# Nanobody mutations against a Porphyromonas levii DUF4406 protein

The starting design was a 116-residue nanobody (VHH) directed at a DUF4406 domain-containing protein from Porphyromonas levii. All structures and binding outcomes here were computed, not measured.

Target: MKQRIYISGPISGIPFDEAKIRFELAELKLRTAYPNAKMVNPTKHPLPKGMRWEWYMLIDLFLLSFCTHIYQLEGWENSDGAVIEERWSQHMKIKKVLLEPEKSLEKK

Starting design: EVQLVESGGGLVQAGGSLGLSCSASGLTFSDYVLGWYRQAPGKQREFVARITRLGRINYADTVKGRFTISRDNAKNTVYLQMNSLKPEDTAVYYCSSTNRYEPQYWGQGTLVTVSS

Backbone model:
């Protein structure tokens, strides 16, 4: 059975290159723990600049809607988008992936 | 063309207060997470404060309880009220804006000098 894991966390509010690194590190750990799962990393899907925040959010919620699982990066509680994704995942009954907190996932 | 412009910097005595503001042209702040960073001479730029579109606020530990960030989307402006200033708060302060996949936009900076 193929799982699809959406990676959720702060993107707005930090430099995008930094967000991209944090998401890629999370993706690497998830591939180790779930080698047969498909990863959906929203930082890897470049979109046009200058879009309204709601359009970026709509696209990400659309991607999340096709996932079986959600993995939440540290700090997601302080991100508008990640909080919306968490609530959407509860509505869609998308399961949470829990990895133990590790310093390698922390912002340097 | 996007431009962020800080204002309100200057010389202030330790223990004093100073208010910074940042206005934007070429973008609508209501779509953006807004923040303040600072860079002291010889040091790396560091995070000071952040306010999200929905009003979630984060501060660096070094400024908690002394600094207050706020936003006025109607005026396309973000503010940083700095109270109980210390000489170590001396830095060039930059405002910034981010929106998910866009590059982070920066102002040119405003100098704050706190004398003992």
């Amino acid at each position: 059975m193929k799982q699809r894991i959406y990676i959720s966390g702060p993107i707005s509010g930090i430099p995008f290159d930094e967000a991209k690194i944090r998401f890629e590190l999370a993706e690497l750990k998830l591939r180790t723990a779930y080698p047969n799962a498909k990863m959906v990393n929203p930082t890897k899907h470049p979109l046009p600049k200058g879009m309204r925040w709601e359009w970026y959010m709509l696209i990400d919620l659309f991607l999340l809607s096709f996932c079986t699982h959600i993995y939440q990066l540290e700090g997601w509680e302080n991100s508008d988008g990640a909080v919306i994704e968490e609530r959407w995942s509860q509505h869609m009954k998308i399961k949470k992936v829990l990895l133990e907190p590790e310093k390698s996932l922390e912002k340097k | 063309e996007v431009q962020l412009v800080e204002s309100g910097g200057g010389l202030v005595q330790a223990g004093g207060s100073l208010g910074l503001s940042c206005s934007a042209s070429g973008l609508t702040f209501s779509d953006y997470v807004l923040g303040w960073y600072r860079q002291a001479p010889g040091k790396q730029r560091e995070f000071v404060a952040r306010i999200t579109r929905l009003g979630r606020i984060n501060y660096a530990d070094t400024v908690k309880g002394r600094f207050t960030i706020s936003r006025d989307n109607a005026k396309n402006t973000v503010y940083l009220q700095m109270n109980s200033l210390k000489p170590e708060d001396t830095a060039v302060y930059y405002c910034s804006s981010t929106n998910r996949y866009e590059p982070q936009y920066w102002g040119q900076g405003t100098l704050v000098t706190v004398s003992s």

Residues are numbered sequentially along each chain, not by an antibody scheme.

The binder's CDR3 lay between the target's I11–P15 loop and its W53 and Y56, with binder R100 forming salt bridges to target D60 and E85. CDR2 gathered around target D80 and reached E54, while D31 in CDR1 rested against target R52. Each mutant was built from the working design, the best one up to that point.

## 1. T28→I and L34→M

With T28→I and L34→M, the binder was predicted to bind more tightly. In CDR1, T28 had made no steady contact, whereas I28 leaned on target R52, plausibly against the hydrocarbon part of its side chain. Binder D31 also gained a salt bridge to R52 and contact with target W53. Position 34 stayed off the target, but neither mutation was tested alone. Both were carried forward.

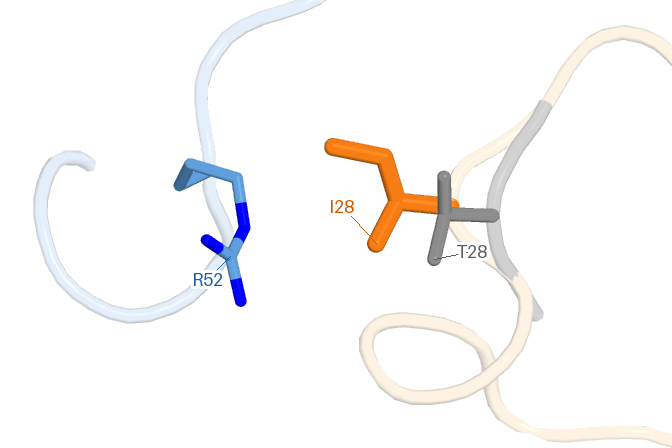
T28→I beside target R52, with the old side chain in gray, the new one in orange and the target in blue. Only one of the repeated predictions is pictured each time, with dashes for its possible hydrogen bonds; the text goes by what most predictions agree on, which may be fewer bonds.

## 2. T98→Y and R100→W

The T98→Y, R100→W mutant was a far weaker predicted binder than the working design. In CDR3, T98 had hydrogen-bonded to the backbone of target G13, and R100 had paired with target D60 and E85. The mutant could not be placed reliably. Two large rings may have crowded the site, though their effects could not be separated.

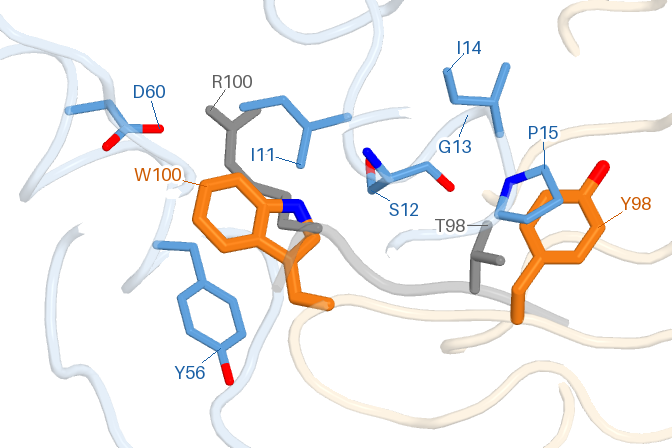
R100→W and T98→Y with target I11–P15, Y56 and D60.

## 3. V33→I and R100→L

The V33→I, R100→L change seemed to hurt predicted binding badly. V33 in CDR1 had sat against target S12 and G13, where a larger side chain may not fit, and leucine could not reproduce R100's salt bridges. No trustworthy pose emerged to show which mattered.

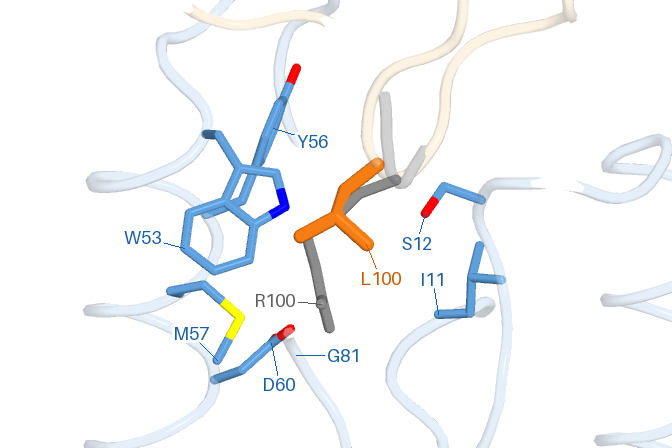
R100→L near target I11, S12, W53, Y56 and D60.

## 4. D31→S

In predicted binding, D31→S fell far short of the working design. D31 had formed a salt bridge with target R52 and a hydrogen bond to the target's W53 backbone. The serine mutant had no dependable pose, suggesting that those bonds outweighed any repulsion from nearby target E54.

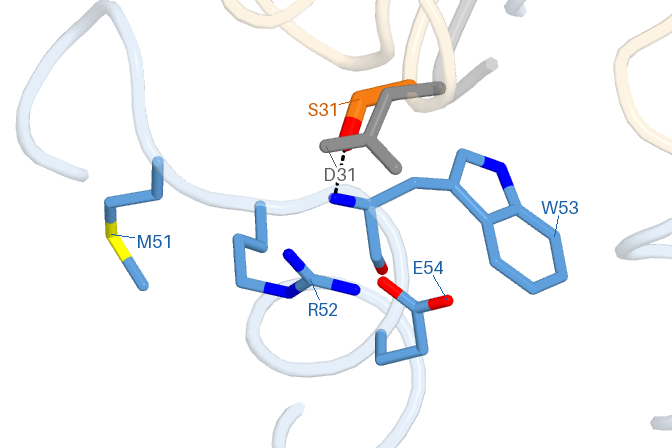
D31→S beside target M51, R52, W53 and E54.

## 5. T98→D and R100→Q

With T98→D and R100→Q, the binder was predicted to bind about as tightly as before. D98 still touched target G13 but lacked the hydrogen bond, and Q100 kept only contact with target Y56. New hydrogen bonds from binder R53 to target S12 and binder N58 to target N78 may have compensated. R100's salt bridges thus appeared dispensable in this pairing. The mutations were not kept.

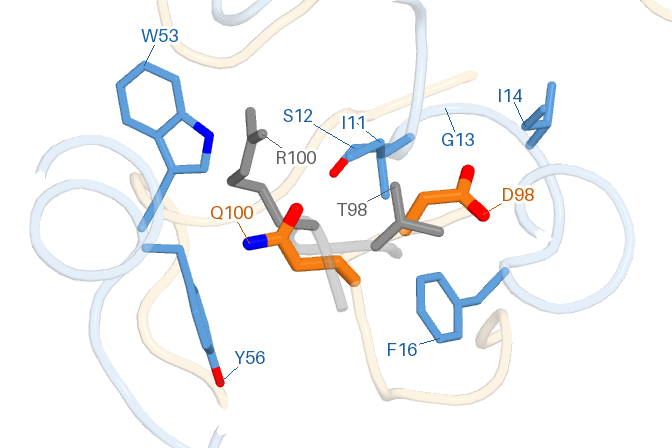
R100→Q and T98→D with target S12, G13, W53 and Y56.

## 6. N58→D

The N58→D mutant was neither stronger nor weaker in the prediction. This CDR2 position traded contact with target N78 for a salt bridge to K108, the target's last residue. A pairing with a probably mobile chain end may be worth little, and binder E102 also lost its hydrogen bond to target Y56. N58 stayed.

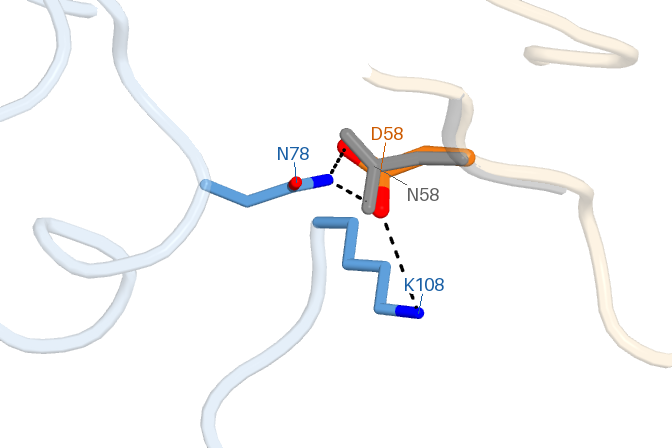
N58→D with target N78 and K108.

## 7. Q104→M

The Q104→M change seemed to help predicted binding. At the end of CDR3, glutamine had touched only target P15, while methionine covered both I14 and P15. A flexible nonpolar side chain probably suited this hydrophobic stretch better than an amide. M104 joined the working design.

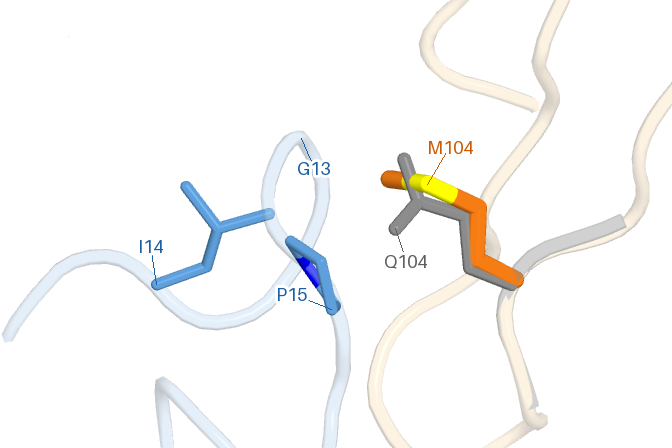
Q104→M against target G13, I14 and P15.

## 8. R53→P

R53→P underperformed the working design in predicted binding. In CDR2, R53 had lain against target W53, paired with E54 and hydrogen-bonded through its backbone to D80. Proline only grazed D80. It has neither a charge nor a backbone NH, which likely explains the loss.

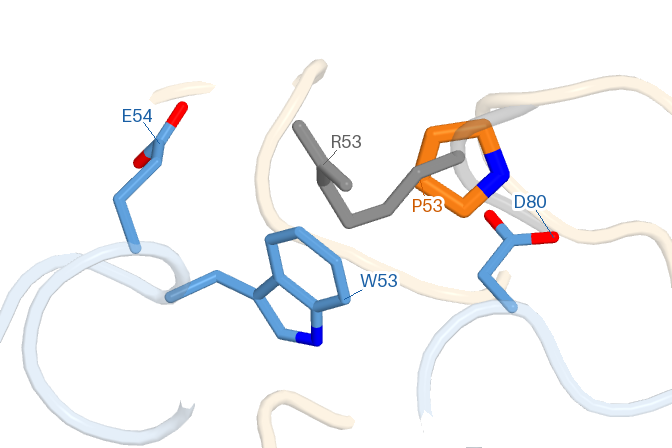
R53→P near target W53, E54 and D80.

## 9. D31→M

With D31→M, the binder was predicted to bind far less tightly. Methionine still touched target R52 but lost the salt bridge and the hydrogen bond to target W53, and binder I28 slipped off R52. Nonpolar contact apparently could not replace the carboxylate.

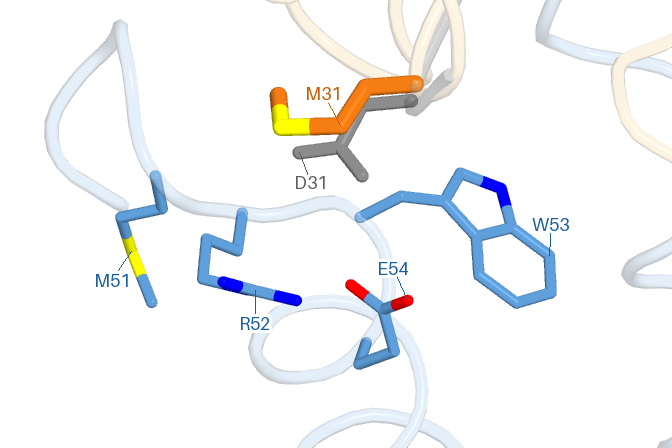
D31→M beside target M51, R52, W53 and E54.

## 10. T98→W

The T98→W mutant was a much weaker predicted binder. Threonine had fitted against target S12 and G13, and with tryptophan the complex could not be modelled with confidence. Since aspartate had been tolerated in mutant 5, bulk was a likelier cause than the missing hydrogen bond.

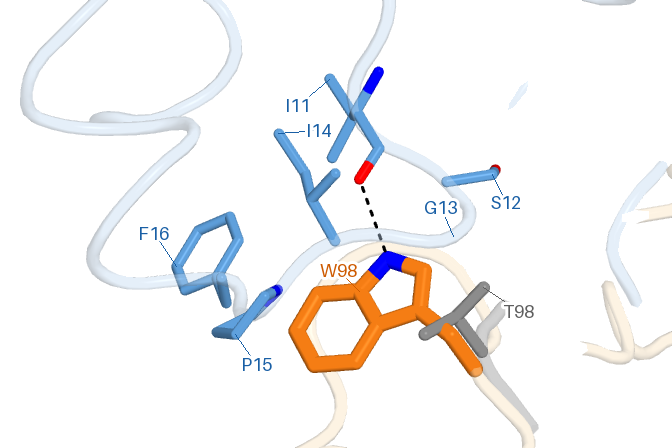
T98→W along the target's I11–F16 segment.

## 11. N58→L

The N58→L change seemed to do nothing to predicted binding. Both side chains only brushed target N78, consistent with a permissive position at the rim. Binder R50 lost its hydrogen bond to target G13 without evident cost. N58 was retained.

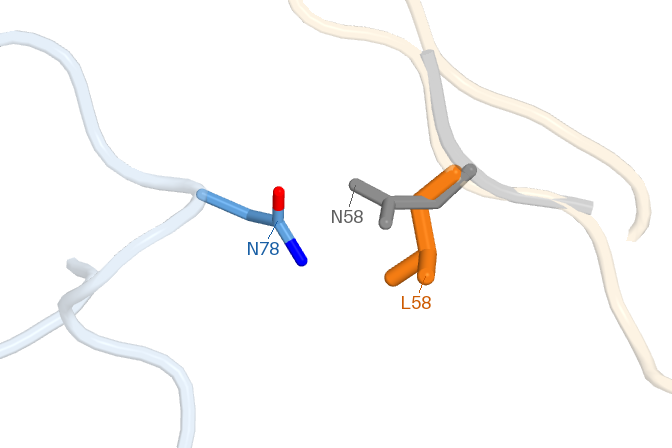
N58→L beside target N78.

## 12. D31→L and R50→W

The D31→L, R50→W mutant trailed the working design by a wide margin in predicted binding. Its placement was uncertain. Leucine removed the charge facing target R52, and tryptophan replaced a CDR2 arginine that had hydrogen-bonded to target G13. Given the earlier D31 mutants, that first loss could have sufficed, so R50's role remained open.

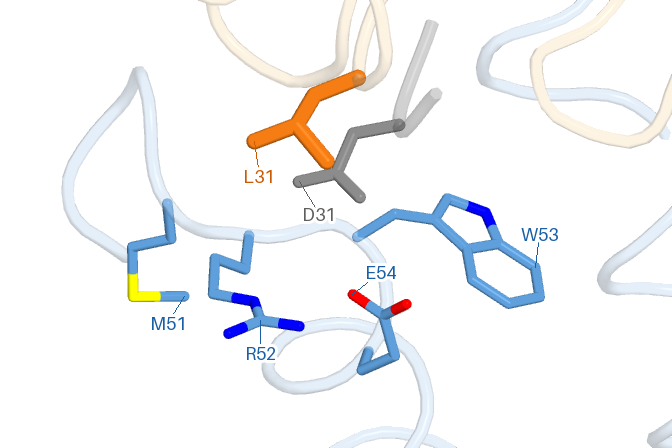
D31→L beside target M51, R52, W53 and E54.

## 13. N99→S

With N99→S, the binder was expected to bind less tightly. In CDR3, N99 had hydrogen-bonded to the backbone of target M51 and contacted W53 and Y56. Serine made only glancing contact with target S12 and W53, and was probably too short to cover the aromatic pair.

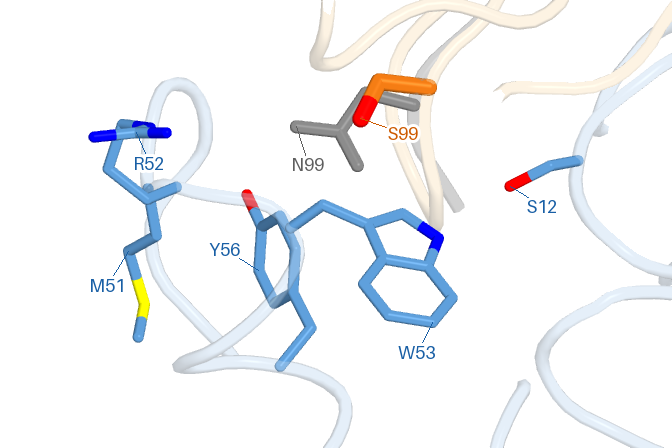
N99→S among target S12, M51, W53 and Y56.

## 14. N99→F

The N99→F mutant was by far a stronger predicted binder than the working design. Phenylalanine also gave up the hydrogen bond to target M51, but set its ring against target W53 and Y56, which binder R100 no longer touched. Read alongside serine, this suggested that filling the aromatic patch mattered more than the hydrogen bond. F99 was carried forward.

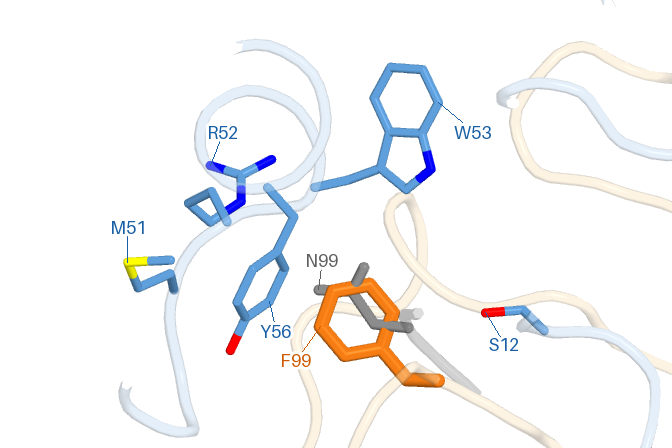
N99→F among target S12, M51, W53 and Y56.

## 15. L54→R and R56→E

The L54→R, R56→E change seemed to damage predicted binding severely. In CDR2, R56 had paired with target D80 and contacted N78 and V83, whereas E56 scarcely reached N78. R54 made its own salt bridge to D80 but lacked L54's backbone hydrogen bond. An acid near D80 may have been unfavorable, though neither mutation was isolated and contacts shifted in all three CDRs.

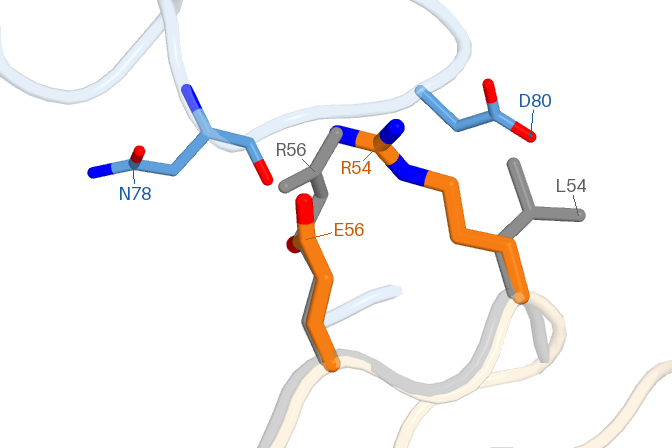
R56→E and L54→R near target N78 and D80, with the old binder laid onto the new pose.

## 16. D31→N and F99→I

The D31→N, F99→I mutant came in far below the working design in predicted binding. N31, similar in size to aspartate but neutral, lost target R52 and only skimmed W53 and E54. I99 kept target W53 but lost Y56. Either the missing charge or the missing ring could have been responsible.

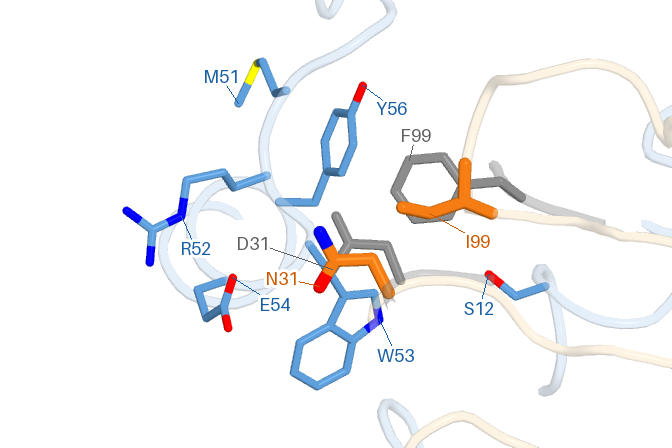
F99→I and D31→N near target R52, W53, E54 and Y56.

## 17. R53→P and M104→Q

With R53→P and M104→Q, the binder was predicted to bind much less tightly. Neither new residue held a steady contact, leaving behind target W53, E54 and D80 on one side and P15 on the other. This agreed with mutants 7 and 8, where each of these residues had been the poorer choice.

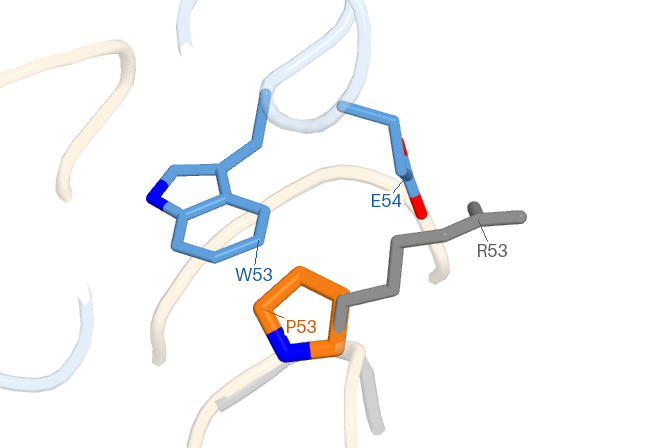
R53→P near target W53 and E54, with the old binder laid onto the new pose.

## The final design and what the target wants

Mutant 14 was the best overall, carrying T28→I, L34→M, Q104→M and N99→F. Its interface was modelled with confidence, and it was predicted to bind far more tightly than the starting design.

Final design: EVQLVESGGGLVQAGGSLGLSCSASGLIFSDYVMGWYRQAPGKQREFVARITRLGRINYADTVKGRFTISRDNAKNTVYLQMNSLKPEDTAVYYCSSTFRYEPMYWGQGTLVTVSS

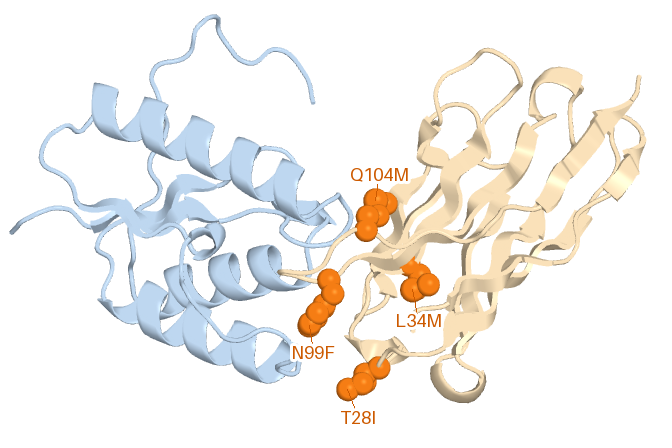
The whole final complex, with the target in pale blue, the binder in pale orange and the side chains that differ from the start as orange spheres.

The predictions favored an aromatic ring at binder position 99, against target W53 and Y56, and methionine at 104, beside target P15. They favored aspartate at 31, paired with target R52, and arginine at 53, reaching target E54. I28 with M34 and L54 with R56 were supported only as pairs.

Binder position 98 appeared to need a small side chain against the target's G13 loop, while 58 accepted polar, acidic or nonpolar residues. Binder R100 kept its salt bridge to target D60, although glutamine was tolerated there alongside D98. Binder Y101, touching target F16, L47, K49 and Y56, was never varied.

The predictions argued against neutralizing position 31, placing proline at 53, putting a large ring at 98 or shrinking 99. Less certainly, they disfavored hydrophobic residues at 100 and an acid at 56.